Side-chain changes in a minibinder against a DUF427 domain-containing protein

The target is a DUF427 domain-containing protein from Actinomycetota.

Target sequence: MSNTIELKTHEGLVKVLIGAVVIAESESAIQLLEGNLPACFYFPPGDVSSDLLTASTAVTHCPYKGNARYWHVTVDGVTHEDIVWAYDSPILSVSPIAGYMSFYNNRVQVVGLSK

Starting binder sequence: SKELEKEKENLKKQVKEFFELLSKFKDFSPEERKKLIKFYAEGGKRVLKNKYEEVKEKVEKSEDKEEAEKILKEVEKIVKEALKEIEEIEKENQ

All structures and binding effects described here are predicted by computation, and none has been measured experimentally.

The F28K mutation seems to help predicted binding. Neither phenylalanine nor lysine at this binder loop position makes steady contact with the target. Elsewhere, binder Gln14 and Val15 stop packing against target Leu92, and binder Arg46 loses its hydrogen bond to the backbone of target Pro96. The contacts do not explain the gain, but F28K is carried forward.

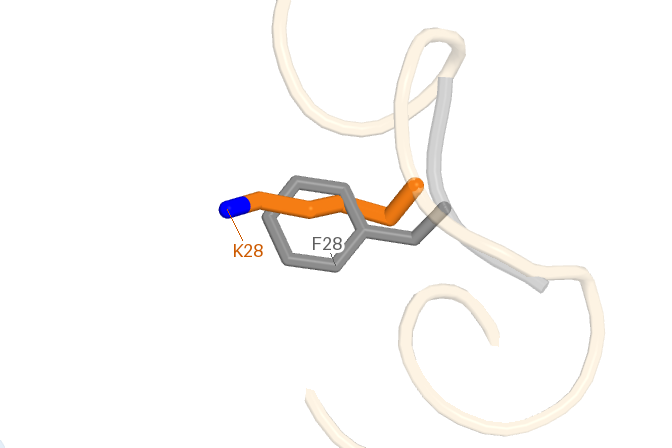
F28K, with no target residue near enough to draw; close-ups show the old side chain in gray, the new in orange and target residues in blue. These views use one predicted model apiece and draw its polar contacts as dashes; only those that persist from model to model count as bonds in the text.

If the binder acquires K51N, the complex is predicted to be about as stable as the running best. Lys51, in the binder's second helix, hydrogen-bonds to the backbone of target Ser89 and Pro90, whereas the shorter asparagine only grazes Ser89. These exposed bonds appear dispensable, perhaps because water can replace them. Lysine stays.

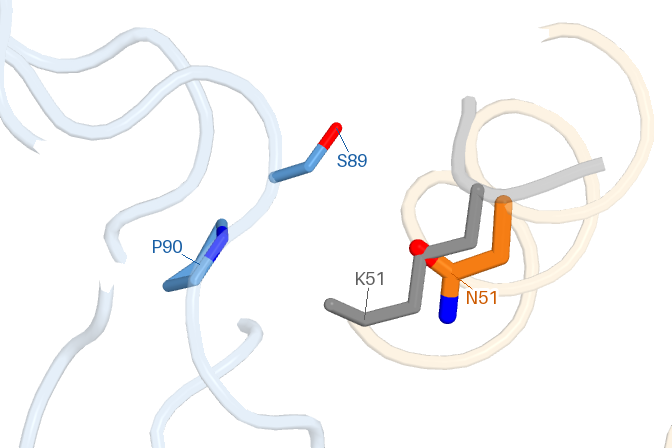
K51N with target Ser89 and Pro90.

The binder with V47A is a stronger predicted hit than the running best. Val47, in the second helix, rests against target Pro90, Leu92 and Ser95, and alanine retains only Pro90. Binder Lys51 also loses its bond to target Ser89. However, binder Gln14 again meets target Leu92, and binder Tyr40 and Arg46 gain hydrogen bonds to target Ser95 and Pro96, respectively. A smaller side chain may let the helix settle more comfortably against the target. V47A is retained.

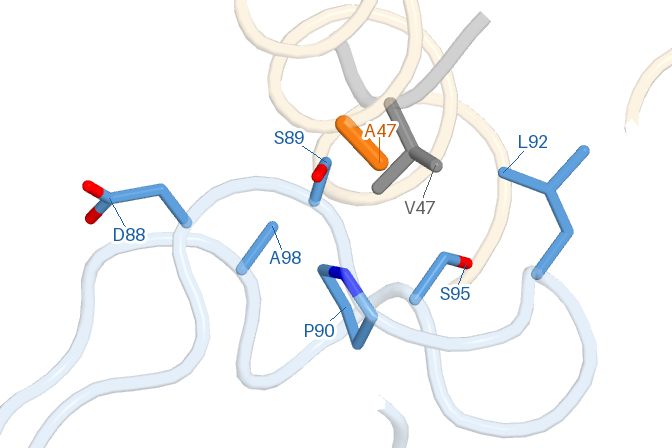
V47A with target residues including Pro90, Leu92 and Ser95.

For F39W, the modelled effect on binding is neutral. Phe39, in the binder's second helix, covers a hydrophobic patch formed by target Leu7, Ile30 and Pro96. Tryptophan keeps these partners and extends to target Lys8 and Thr9, but the wider coverage brings no evident benefit, and the mutation is set aside.

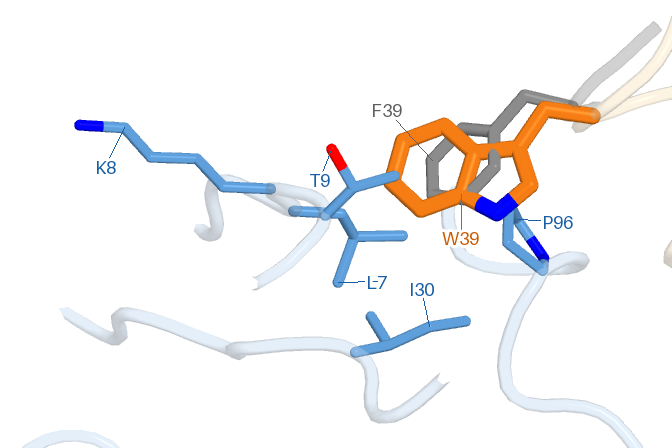
F39W with target Leu7, Lys8, Thr9, Ile30 and Pro96.

In the E63K variant, the predicted strength of binding persists. The mutation reverses a charge in a binder loop where neither side chain steadily touches the target, which plausibly explains the indifference. Glutamate remains.

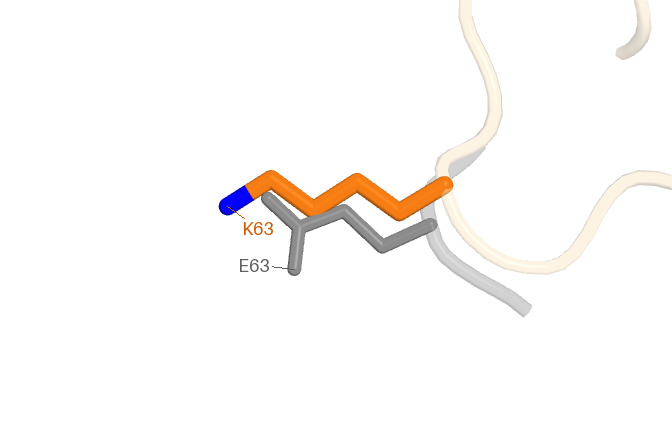
E63K, with no target residue near enough to draw.

The F39E mutation seems to do little to predicted binding. Glutamate gives up the phenylalanine's contacts with target Leu7 and Ile30, stays against target Pro96 and forms a hydrogen bond to target Thr9. The polar bond may offset the lost hydrophobic contact. Position 39 evidently does not require a ring, although the running best keeps one.

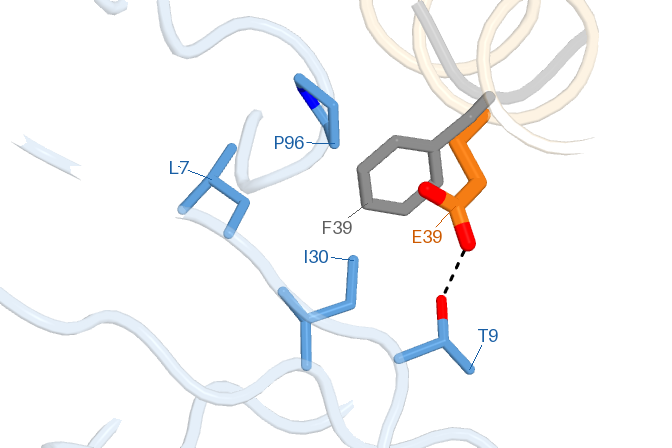
F39E with target Leu7, Thr9, Ile30 and Pro96.

Assuming the binder acquires both Y40F and K51D, the modelled complex is less stable. At position 40 of the second helix, phenylalanine preserves the tyrosine's contact with target Pro96 and its backbone hydrogen bond to target Ser95. Asp51 only skims target Ser89, against which the lysine rested, and binder Glu54 comes close to the like charge of target Asp88. Added negative charge near this acidic residue could be costly, but this variant cannot separate the two mutations. Neither is kept.

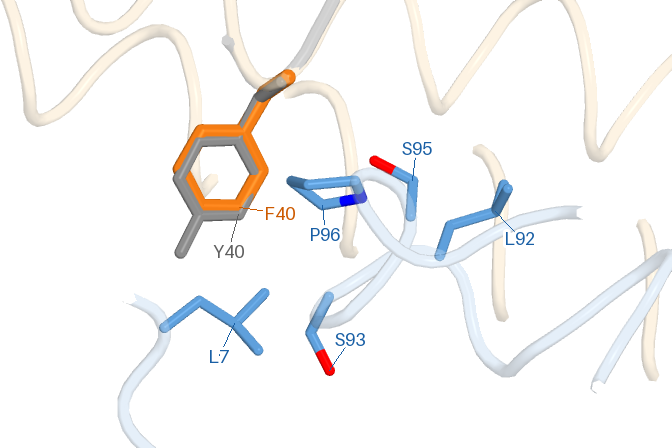
Y40F with target residues including Ser95 and Pro96.

The binder with F39M and G44E is a far weaker predicted hit than the running best. Methionine covers the same target patch as Phe39. Gly44, further along the helix, makes a backbone hydrogen bond to target Ser95, whereas glutamate merely brushes Ser95 and Leu92. Binder Tyr40 gains contacts with target Ser93 and binder Ala47 bonds to target Ser89, but binder Gln14 loses its hold on target Ile91 and Leu92. A long, charged side chain in place of glycine may displace the binder, although its effect is not isolated. Both mutations are dropped.

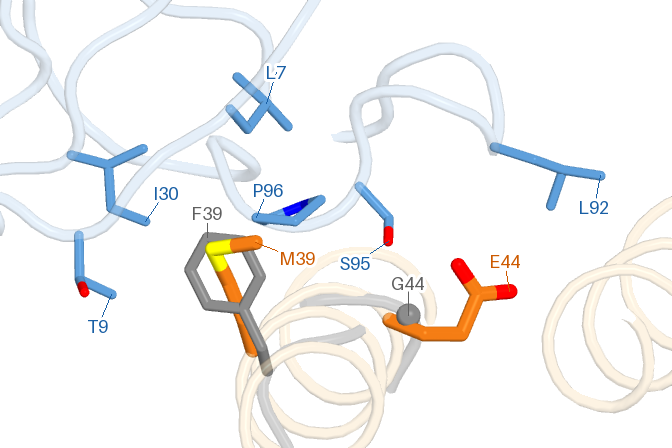
F39M and G44E with target residues including Ile30, Leu92, Ser95 and Pro96.

Turning to Y40H, the computed effect on binding is neutral. Histidine still lies against target Pro96, though the backbone hydrogen bond to target Ser95 disappears, as does the contact between binder Leu21 and target Ser93. Flat aromatic rings stack well on proline, and this smaller ring may be sufficient. Tyrosine is retained.

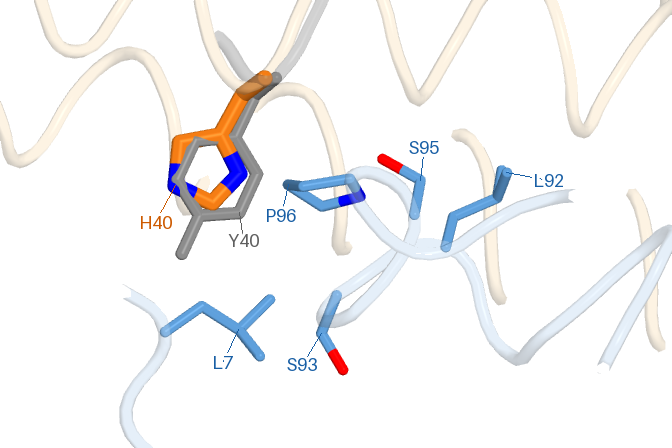
Y40H with target residues including Ser93, Ser95 and Pro96.

For the Y40V variant, the predicted strength of binding shrinks sharply. Valine keeps the backbone hydrogen bond to target Ser95 but no longer reaches target Pro96. Binder Leu21 leaves target Ser93, as it does with histidine, so that loss is unlikely to be the cause. The comparison points to the ring against Pro96 as the important feature, and valine is rejected.

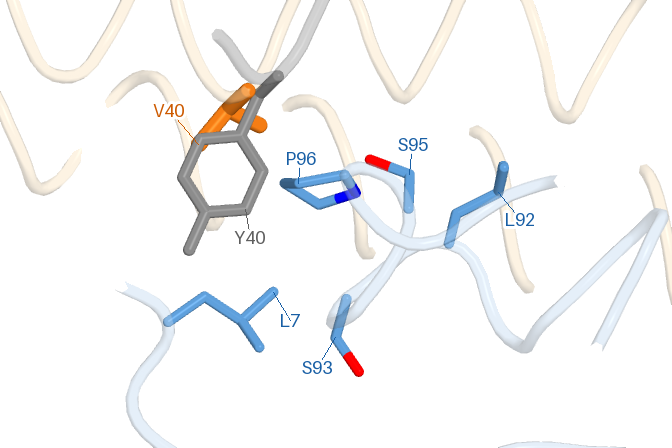
Y40V with target residues including Ser95 and Pro96.

Together, R46M and L48M seem to hurt predicted binding. Both lie in the binder's second helix. Arg46 hydrogen-bonds to the backbone of target Pro96 and Ala98 and leans on target Tyr100, while Met46 only contacts Ala98. Met48, like leucine, sits against target Leu92. Since methionine cannot replace arginine as a donor to backbone carbonyls, position 46 is the likelier cause, though it is not tested alone. The pair is discarded.

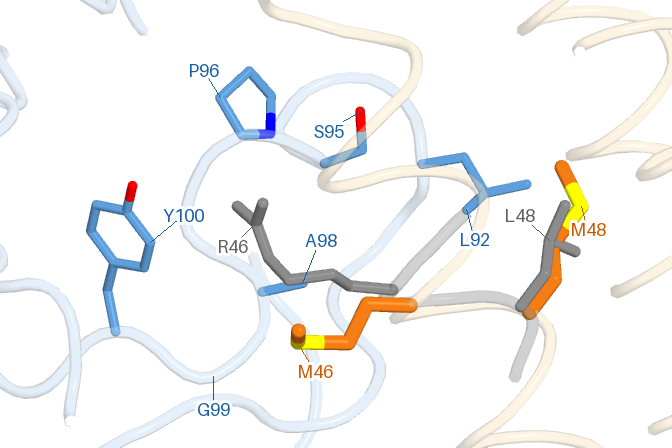
R46M and L48M with target residues including Leu92, Pro96, Ala98 and Tyr100.

If the binder acquires K51V, the complex is expected to be about as stable as before. Valine makes only glancing contact with target Ser89, where lysine rested, and binder Glu54 approaches target Asp88. The same approach occurs in the variant containing K51D, so by itself it seems insufficient to explain that loss. Lys51 stays.

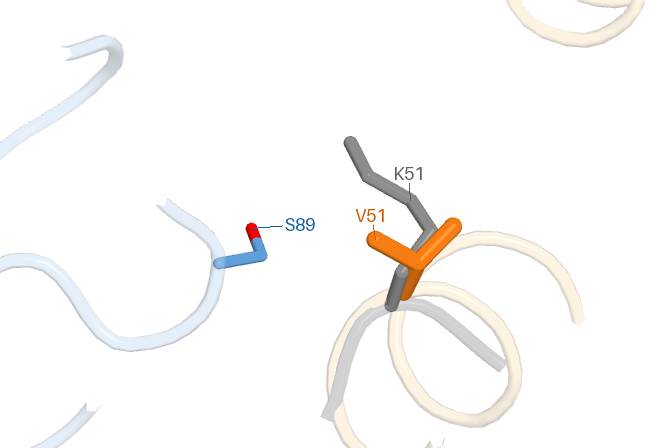
K51V with target Ser89.

The binder with V15M is a predicted hit comparable to the running best. Val15, in the first helix, scarcely reaches target Leu92, and the longer methionine makes fuller contact. Binder Gln14, Phe18 and Leu48 already surround that leucine, perhaps leaving little to gain. The mutation is not adopted.

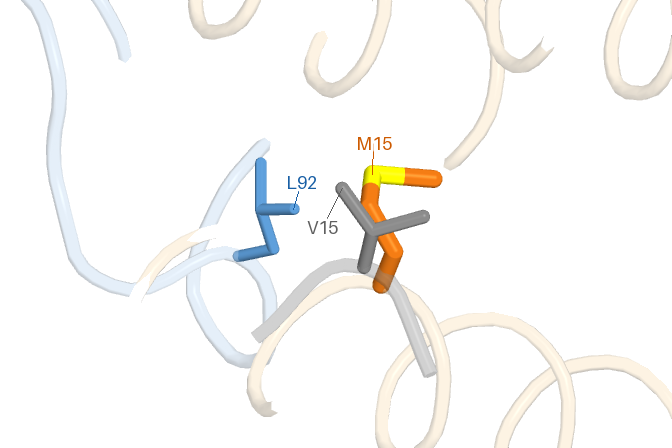
V15M with target Leu92.

For A47M combined with E54D, the predicted effect on binding is strongly unfavorable. Methionine extends the alanine's contact with target Pro90 to Ser89 and Leu92, while the shorter Asp54, later in the same helix, loses the glutamate's hydrogen bond to Ser89. Binder Gln14 stops packing against target Leu92, binder Tyr40 loses its bond to target Ser95, and binder Lys51 leaves target Ser89. This partly reverses the changes seen with V47A and suggests crowding at position 47, although E54D may also contribute. Neither is kept.

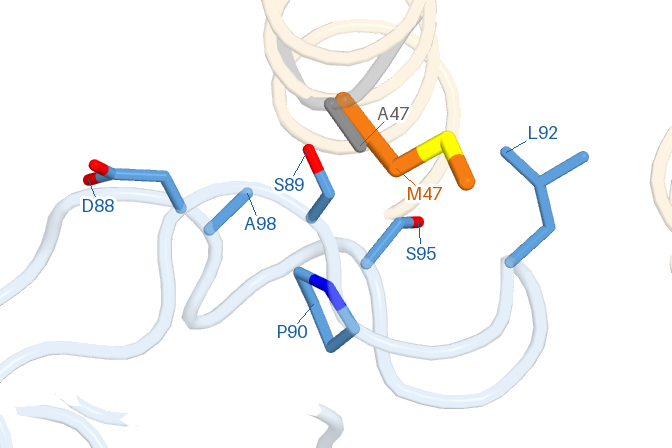
A47M with target residues including Ser89, Pro90 and Leu92.

For the variant with F39L and G44A, the computed strength of binding grows. Leucine keeps the phenylalanine's contacts with target Ile30 and Pro96 and exchanges target Leu7 for Thr9. Alanine loses the glycine's backbone hydrogen bond to target Ser95 and lightly touches Ser95 and Leu92. Alanine favors a helix more than glycine does while adding little bulk, which may help, but neither mutation can be credited alone. Both are carried forward.

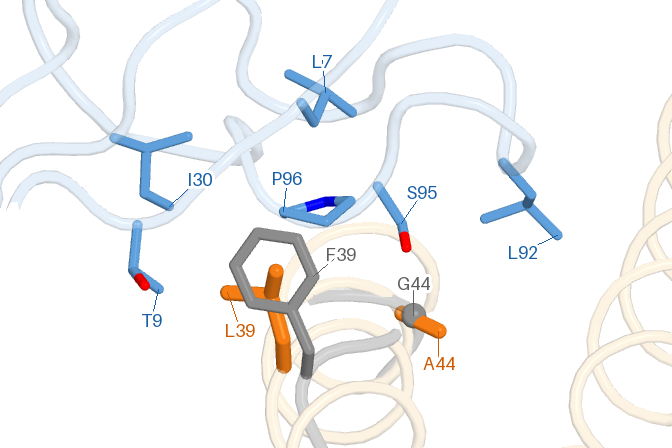
F39L and G44A with target residues including Thr9, Ile30, Ser95 and Pro96.

The V15L mutation seems to leave predicted binding much as it is. Leucine reaches target Leu92 more fully than valine does, but binder Leu48 loses its own contact with that residue. One hydrophobic contact apparently replaces another, and as with methionine, extra size brings no advantage. Valine remains.

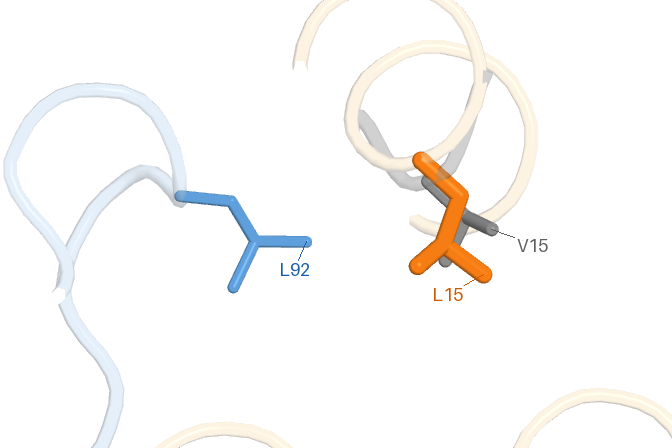
V15L with target Leu92.

Assuming the binder acquires N50D, the modelled complex is about as stable as before. Asn50, in the second helix, touches target Asp88 and hydrogen-bonds to its backbone, whereas aspartate makes no steady contact. Binder Tyr40 loses its bond to target Ser95, and binder Arg46 its bonds to target Pro96 and Ala98. In exchange, binder Lys35 forms a salt bridge with target Glu11, and binder Leu39 meets target Leu7 and Lys8. These new contacts may compensate, but the running best is unchanged.

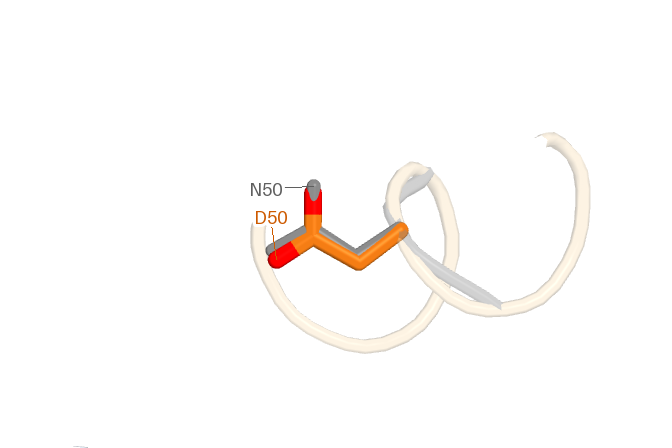
N50D, with the old binder laid onto the new pose and no target residue near enough to draw.

The binder with Y40F alone is a predicted hit on a par with the running best. Phenylalanine preserves the contact with target Pro96 and the backbone bond to target Ser95, and also touches target Leu7. The tyrosine hydroxyl thus seems unnecessary. This casts suspicion on K51D in the earlier pair, although the binder has since changed at positions 39 and 44. Tyr40 stays.

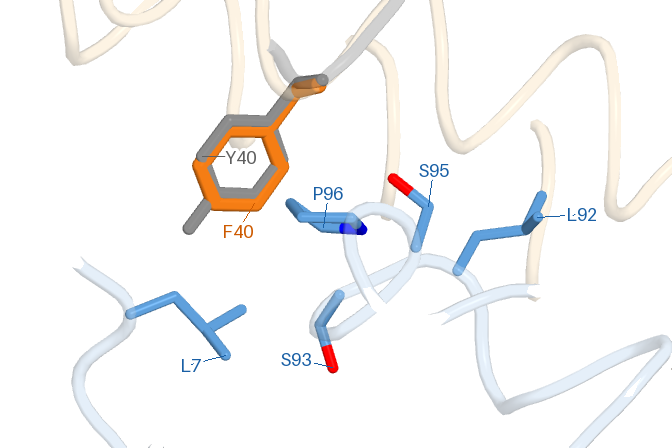
Y40F with target residues including Leu7, Ser95 and Pro96.

The best design overall carries F28K, F39L, G44A and V47A. It is predicted to bind far better than the starting design, and its interface is modelled with confidence.

Final binder sequence: SKELEKEKENLKKQVKEFFELLSKFKDKSPEERKKLIKLYAEGAKRALKNKYEEVKEKVEKSEDKEEAEKILKEVEKIVKEALKEIEEIEKENQ

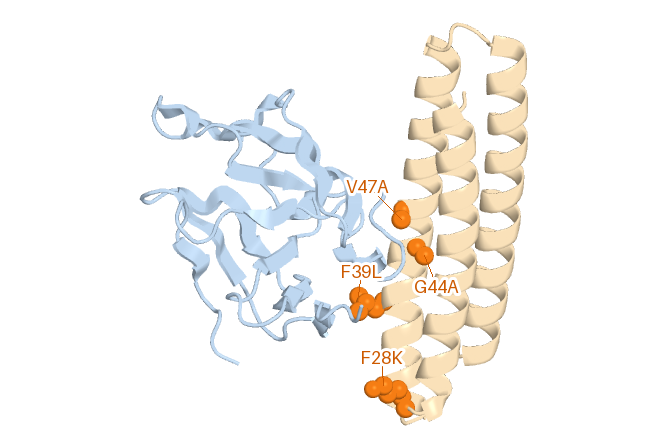
The final complex, with the target in pale blue, the binder in pale orange and side chains that differ from the start as orange spheres.

The predictions favor a binder that fits closely along the target stretch from Asp88 to Tyr100. The clearest preference is for an aromatic ring at binder position 40, against target Pro96: tyrosine, phenylalanine and histidine all serve, while valine fares much worse. Small side chains are favored at binder positions 44 and 47, both alanine in the best design. Binder Gln14, Phe18 and Leu48 enclose target Leu92, and enlarging binder position 15 adds nothing. Binder position 39, over target Ile30 and Pro96, accepts varied chemistry, and lysine is preferred to phenylalanine at binder position 28 for reasons the contacts do not reveal.

Among the polar positions, the predictions support keeping binder Arg46 as a donor to the target backbone and, more tentatively, binder Glu54 for its reach to target Ser89. The hydrogen bonds of binder Asn50 and Lys51 appear replaceable. The predictions argue against losing the ring at position 40 and, on evidence from paired mutations only, against long side chains at positions 44 and 47 or an acidic residue at position 51.